The surface this nanobody covers on Wound-induced protein 1, from lamiids, combines a helix near the start of the chain with a loop and the strand that follows it. It offers charged side chains, nonpolar ones and exposed backbone.

Target sequence: MSSAVTAIEQLYEAVSSGGDVSGLIGSELEWWFHGPQKCDYMMRKLTGKSTAVDLKFEPRNMEAIDDVVIVEGWEGEAYWVHVWTLKNGVITHLREYFNTWLTVTDVCRPLCYSAGAAPLWQSHHQQYQQLPQRSMPGLMLAI

Starting nanobody: EVQLVESGGGVVQPGGSLRLSCVASRINVRDNAMAWYRQTPGNQRDWLATIYVNDQTVYADSVKGRFTVSRDNAKNTVYLQMNSLRPEDTALYYCRDKLRDYWGQGTLVTVSS

A model of the two together, with the target as the first chain:
């Protein structure tokens, strides 16, 4: 588990510097996006499809829960959360969220249930709760 | 303009300890991920440790268990406690504000007998 956070730290260092991420990401990355259209900035970076002035992904918070590393950051009016899943030290899944307030309630498969449990993780950036109504829809997820 | 000033470097024998400080101005260390790097001549800067806004810390394998990153938000200062120092730890040490990509001037650590 501690190696998962190190791998994700190295990913963001490489993405920020234009470095090589090929050793960190599996051959078939499963990707999911929630947010406004064309705001899938991380996948655009990872696939080389964004060359314009882009959002810099500098993490402000990072936390591991089992095989999952949850990373959030914000800059200006942008707020992002990336949920990375690793298997054997290699990234296999990305859930990308943009301008979305996220609460993670479970990291189990759909049949795993913990009634009344506190959230495992929640978006931290309270000052973005004061943004215009359209900027921070909330989600509650089992992941 | 953001400034980061590292200090606390010096000469120490193998097995010794040093505590580096990084005093920030024009940013709050509370609100930013702060990191330590080191550089030897002719090489790129190597990442060592990061402290995140939620106080999560992450370490490179080469220093895990020997180095500890921390901060004092009231003094706007980030620290690197270095224990069990080895000759391989001889380098110029830098702190960095990862969000704004600003670097300090560095502080030299020499580990030699």
């Amino acid at each position: 588990m501690s190696s998962a956070v190190t791998a994700i730290e190295q990913l963001y260092e490489a993405v920020s510097s234009g470095g090589d991420v090929s050793g960190l990401i599996g051959s078939e990355l499963e990707w999911w996006f929630h947010g406004p259209q064309k705001c899938d900035y991380m996948m655009r970076k990872l696939t080389g499809k964004s060359t314009a002035v882009d959002l810099k992904f500098e993490p402000r918070n990072m936390e591991a829960i089992d095989d999952v590393v949850i990373v959030e950051g914000w800059e200006g009016e942008a707020y992002w959360v990336h949920v990375w899943t690793l298997k054997n030290g290699v990234i296999t899944h990305l859930r990308e969220y943009f301008n979305t307030w996220l609460t993670v309630t479970d990291v189990c498969r759909p049949l795993c249930y913990s009634a009344g449990a506190a959230p495992l993780w929640q978006s931290h950036h309270q000052q973005y709760q004061q943004l215009p109504q359209r900027s921070m829809p909330g989600l509650m997820l089992a992941i | 303009e953001v400034q980061l000033v590292e200090s606390g470097g010096g000469v120490v024998q193998p097995g010794g300890s040093l505590r580096l400080s990084c005093v920030a101005s024009r940013i709050n260390v509370r609100d930013n991920a702060m990191a330590w790097y080191r550089q030897t001549p002719g090489n790129q800067r190597d990442w060592l440790a990061t402290i995140y806004v939620n106080d999560q810390t992450v370490y490179a394998d080469s220093v895990k268990g020997r180095f500890t990153v921390s901060r004092d938000n009231a003094k706007n200062t980030v620290y690197l406690q270095m224990n069990s120092l080895r000759p391989e730890d001889t380098a110029l040490y830098y702190c960095r504000d990862k969000l704004r990509d600003y670097w300090g001037q560095g502080t030299l650590v020499t580990v030699s007998s």

All structures and binding changes described here are a computational model's predictions, not laboratory observations. Numbering runs sequentially along each chain, without an antibody scheme, and residues belong to the binder unless assigned to the target. Each step is compared with the reference, the best design so far.

Problem: What happens with glutamate in place of Arg96, in CDR3?

Solution: The modelled interaction gets much weaker, and the starting design remains the reference. Arg96 forms a salt bridge with target Glu13, whereas the variant cannot be placed reliably. Reversing the charge probably turns attraction into repulsion.

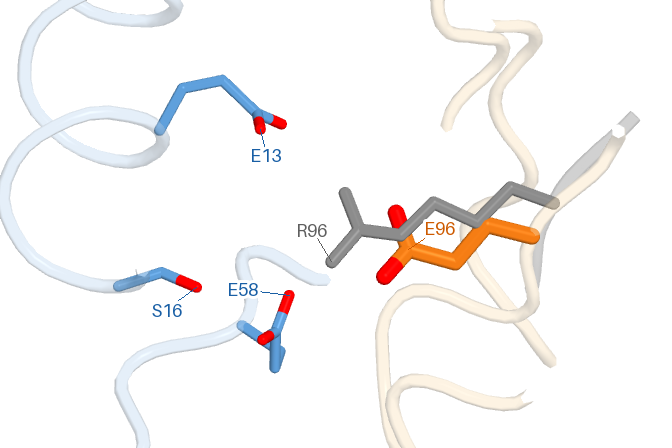
Glutamate (orange) in place of Arg96 (gray), with target Glu13, Ser16 and Glu58 in blue. Throughout, dashed lines are the polar contacts of just the one model drawn; the discussion ignores those that don't recur across predictions.

Problem: How does proline in place of Asn54, in CDR2, fare?

Solution: It comes out behind in the prediction and is dropped. Asn54 rests against target Asn61 and hydrogen-bonds to it through its own backbone. With proline, the binding geometry is uncertain. Its ring restricts the backbone and removes the amide hydrogen, either of which could disturb that contact.

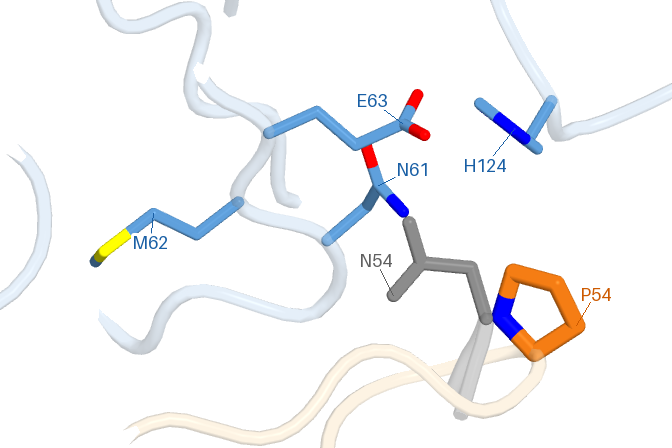
Proline in place of Asn54, with target Asn61, Met62, Glu63 and His124.

Problem: What about arginine in place of Tyr52 in CDR2, together with serine in place of Leu99 in CDR3?

Solution: The modelled interface deteriorates sharply, so neither stays. Tyr52 hydrogen-bonds to target Glu9 and lies across target Pro59 through Met62, while Leu99 only grazes the surface. The variant yields no dependable complex. Losing the broad aromatic contact is a plausible cause, but the substitutions are not tested separately.

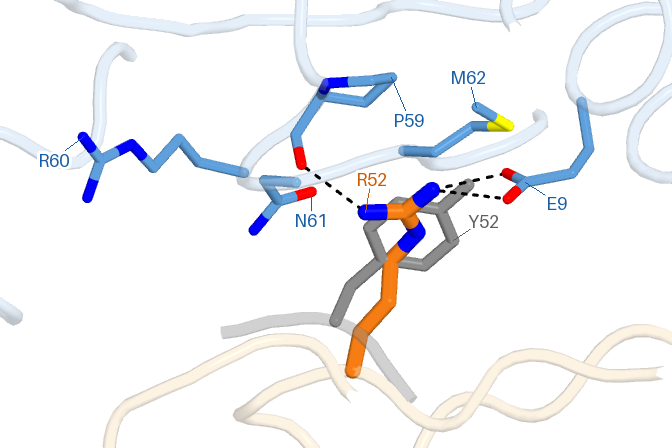
Arginine in place of Tyr52, with target Glu9 and Pro59 through Met62.

Problem: What follows from aspartate in place of Lys98, in CDR3?

Solution: The variant is far inferior by the score and is discarded. Lys98 forms salt bridges with target Glu9 and Glu13; with aspartate, no convincing arrangement emerges. A short acidic side chain presumably faces repulsion from these glutamates.

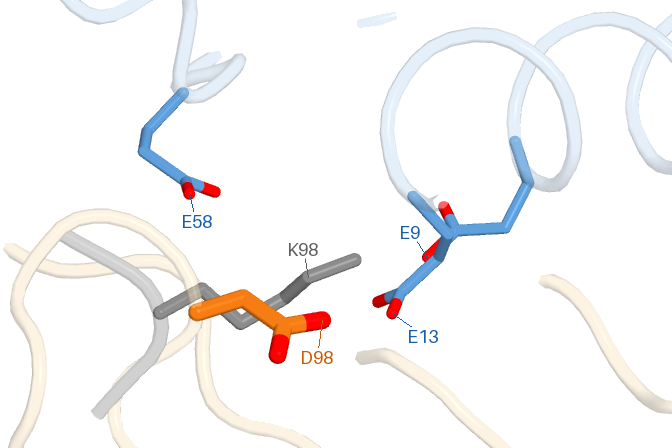
Aspartate in place of Lys98, laid onto the earlier design's pose, with target Glu9, Glu13 and Glu58.

Problem: How does the design respond to arginine in place of Thr50, in CDR2?

Solution: It falls far behind in the prediction, and threonine stays. Thr50 hydrogen-bonds to target Glu9, while the variant's placement is unresolved. Arginine's charge seems suited to a glutamate, but there may be too little room for it.

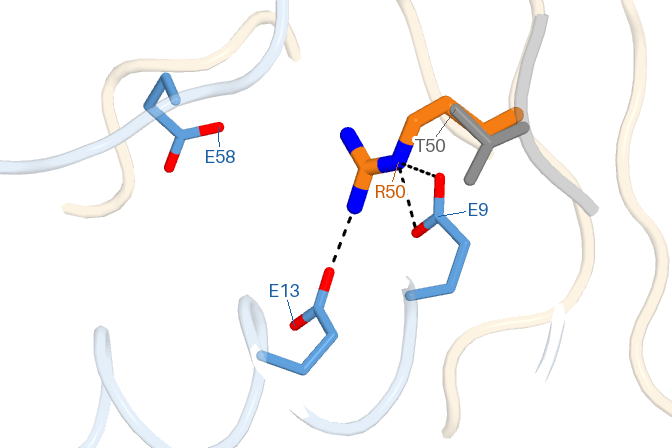
Arginine in place of Thr50, with target Glu9, Glu13 and Glu58.

Problem: What if CDR2 takes methionine in place of Val58 and histidine in place of Tyr59?

Solution: The modelled interaction weakens greatly, and both are set aside. Val58 sits against target Val5, and Tyr59 brushes target Thr6. The pair may spoil the fit along the helix, though without a trustworthy structure or separate tests, neither can be blamed alone.

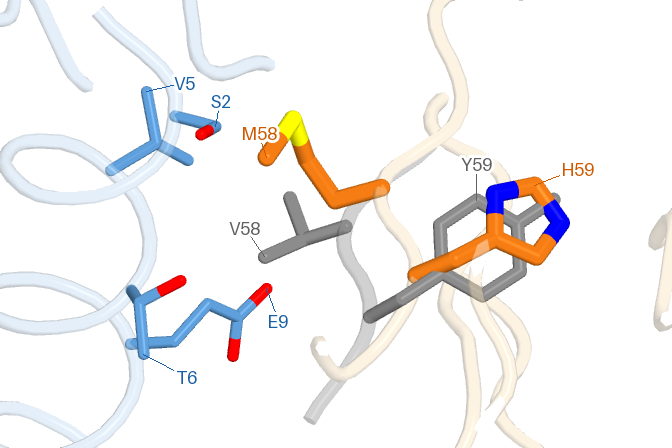
Methionine and histidine in place of Val58 and Tyr59, with target Ser2, Val5, Thr6 and Glu9.

Problem: What does leucine in place of Gln56, in CDR2, do?

Solution: The modelled interface improves greatly, making this the new reference. Glutamine hardly reaches target Met62, whereas leucine nestles against it, plausibly because nonpolar side chains gain by burying each other. Elsewhere, framework Trp47 meets target Glu13, Tyr52 presses on target Glu9, and framework Lys64 hydrogen-bonds to target Thr6. Backbone hydrogen bonds from Asp31 and Val53 to target Arg60, and from Asn54 to target Asn61, disappear, suggesting that the whole binder settles differently.

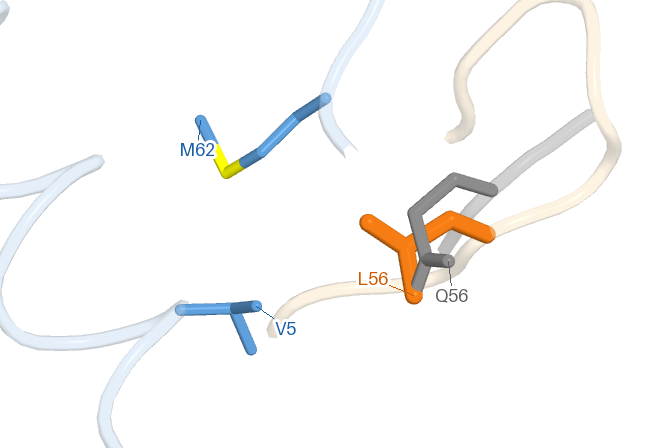
Leucine in place of Gln56, with target Val5 and Met62.

Problem: What is the effect of proline in place of Asp101, in CDR3?

Solution: The design is much inferior by the score, so aspartate remains. Neither residue keeps a steady hold on the target, and the contacts do not explain the result. Proline may distort the loop.

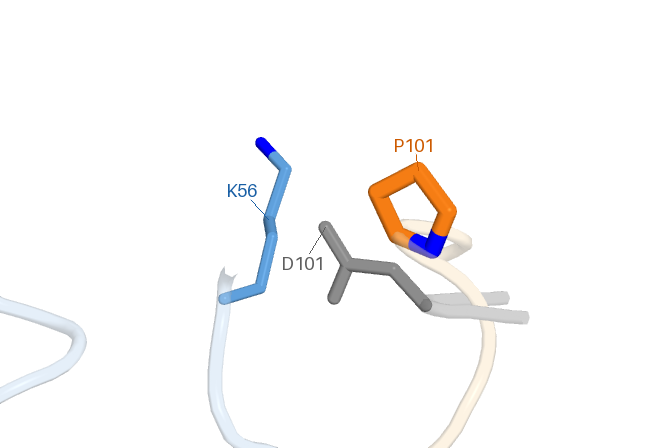
Proline in place of Asp101, with target Lys56.

Problem: How does asparagine in place of Leu99, in CDR3, compare?

Solution: It comes out ahead in the prediction and joins Leu56 in the reference. Like leucine, asparagine leans on target Arg60, but it also hydrogen-bonds to the backbone of target Glu58 and Pro59. Its amide seems to satisfy polar groups that leucine cannot. Trp47 also gains a hydrogen bond to target Glu9, and Val53 regains its packing and backbone pairing with target Arg60.

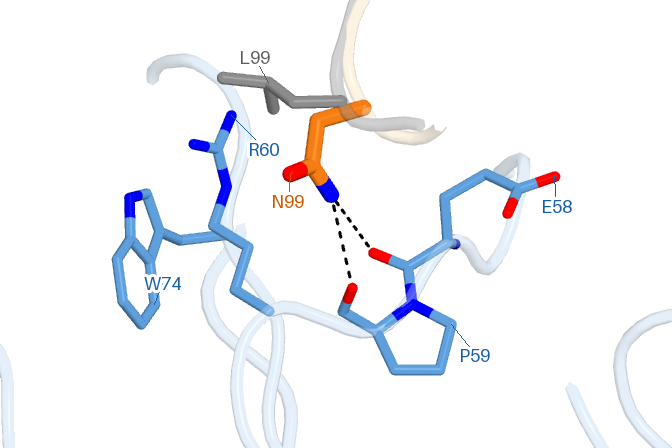
Asparagine in place of Leu99, with target Glu58, Pro59, Arg60 and Trp74.

Problem: What happens with arginine in place of Lys98, in CDR3?

Solution: The modelled interaction gets weaker, and lysine is retained. Arginine keeps the salt bridges to target Glu9 and Glu13 and adds target Glu58, but Tyr52 loses its packing against target Glu9. The bulkier group may unsettle its neighbours, so an added salt bridge need not be a net gain.

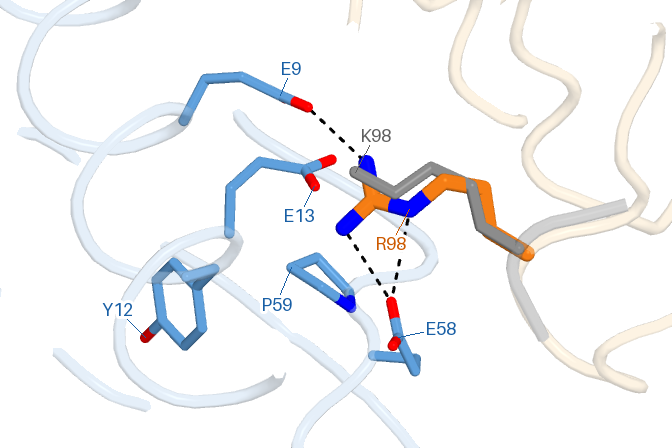
Arginine in place of Lys98, with target Glu9, Tyr12, Glu13, Glu58 and Pro59.

Problem: What if proline in place of Val53, in CDR2, accompanies arginine in place of Lys98?

Solution: The pair finishes about level in the prediction, leaving the reference unchanged. Arg98 bridges the same glutamates as before and also lies against target Pro59. Pro53 only skims target Arg60 and Asn61, giving up valine's packing and backbone bond. Asn54 loses its contacts with target Asn61, and Asn99 its bond to target Glu58. Since arginine alone is unfavorable, proline appears to compensate, although the contacts do not show how.

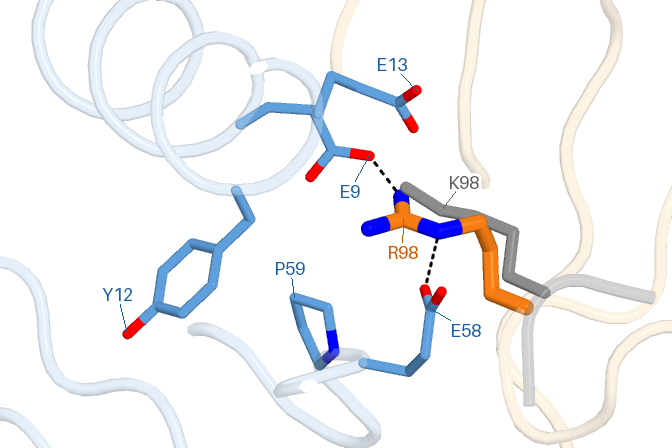
Arginine in place of Lys98 in the paired variant, with target Glu9, Tyr12, Glu13, Glu58 and Pro59.

Problem: And proline in place of Val53 with glutamate in place of Arg100, in CDR3?

Solution: This design is superior by the score and becomes the reference. Pro53 again trades valine's contacts for a light touch on target Arg60 and Asn61. Arg100 has no lasting partner, while Glu100 just reaches target Arg60. Trp47 gains packing against target Gln10 but loses its hydrogen bond to target Glu9, and Asn54 releases target Asn61. A stiffer CDR2 and a better charge match near target Arg60 could both contribute, but the gain belongs to the pair.

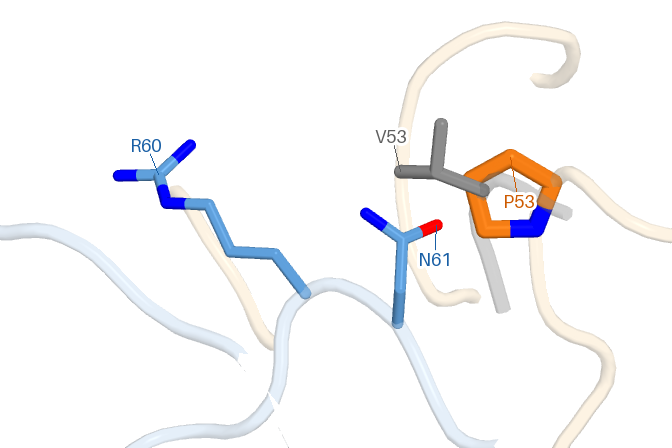
Proline in place of Val53, with target Arg60 and Asn61.

Problem: What comes of tryptophan in place of Tyr59 in CDR2, with alanine in place of Asp101 in CDR3?

Solution: The modelled interface holds roughly steady, and neither is adopted. Tryptophan preserves tyrosine's backbone hydrogen bond to target Thr6, and position 101 still lacks a stable contact. Lys98 gains packing against target Pro59 while Lys64 loses its bond to target Thr6, changes that may cancel.

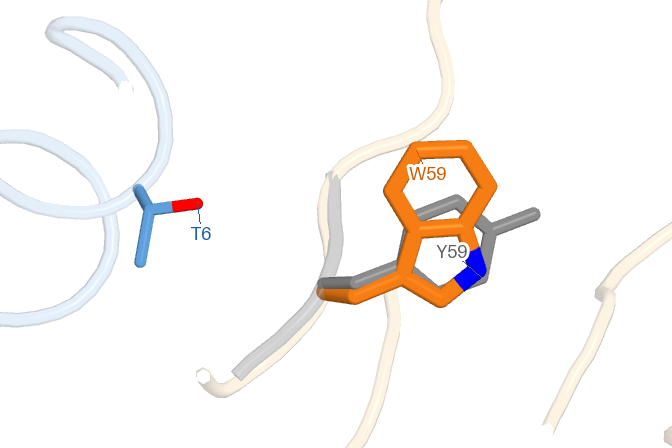
Tryptophan in place of Tyr59, with target Thr6.

Problem: How do isoleucine in place of Leu56 and glycine in place of Tyr59, both in CDR2, fare?

Solution: The modelled interface deteriorates markedly, and the reference stands. Isoleucine scarcely touches target Met62, where leucine fits closely. Gly59 only grazes target Thr6, which loses its hydrogen bonds with that backbone and with Lys64. Isoleucine's different branching and glycine's flexibility may both matter; their shares are unknown.

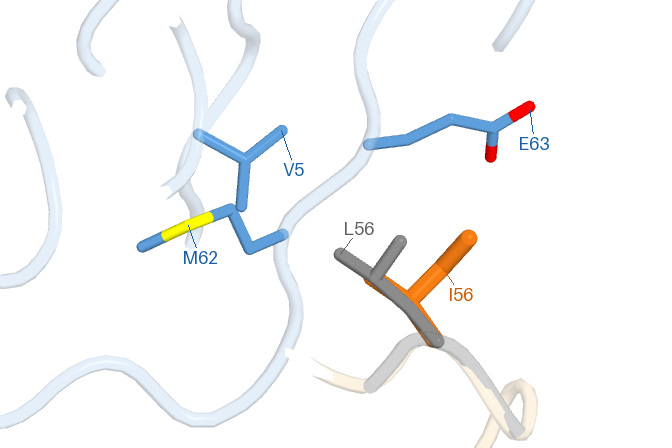
Isoleucine in place of Leu56, with target Val5, Met62 and Glu63.

Problem: What does glutamine in place of Arg96, in CDR3, do?

Solution: It comes out behind in the prediction, so arginine stays. In this reference Arg96 forms its salt bridge with target Glu58, while glutamine finds no steady partner. Together with the earlier glutamate substitution, this suggests that positive charge matters here.

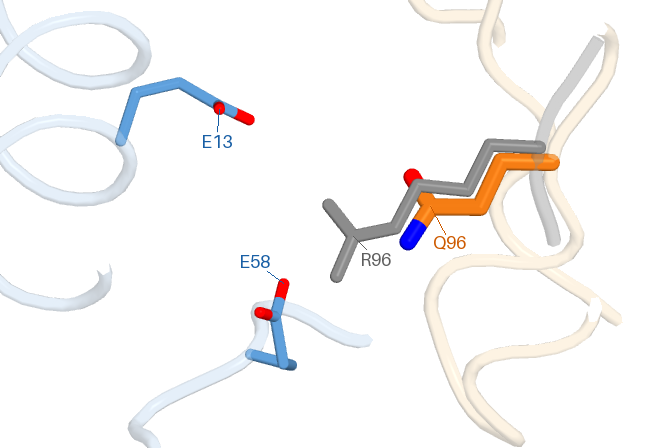
Glutamine in place of Arg96, with target Glu13 and Glu58.

The best design overall carries Pro53, Leu56, Asn99 and Glu100. It is far ahead of the start in the prediction, with a confidently modelled interface.

Final nanobody: EVQLVESGGGVVQPGGSLRLSCVASRINVRDNAMAWYRQTPGNQRDWLATIYPNDLTVYADSVKGRFTVSRDNAKNTVYLQMNSLRPEDTALYYCRDKNEDYWGQGTLVTVSS

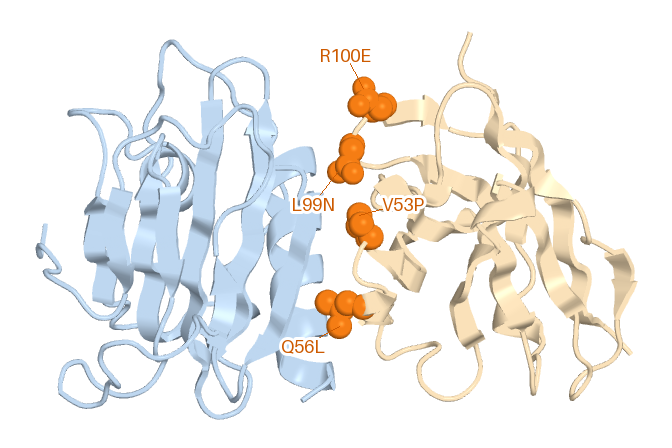
The final complex, with the target pale blue, the binder pale orange and the substituted side chains as orange spheres.

Against this target, the predictions favor positive side chains facing its glutamates: Lys98 for target Glu9 and Glu13, and Arg96 for target Glu58. They favor small, polar Thr50 beside target Glu9, aromatic Tyr52 across the loop and strand, nonpolar Leu56 on target Met62, and the amide of Asn99 at the target's loop backbone. Val58, the backbone of Tyr59, and framework Tyr37, Trp47 and Lys64 line the helix, while Pro53 and Glu100 are favored together. The predictions argue against acidic residues at 96 or 98, glutamine at 96, arginine at 50 or 98, and proline at 54 or 101, as well as the paired substitutions that remove Tyr52, Leu56 or Val58.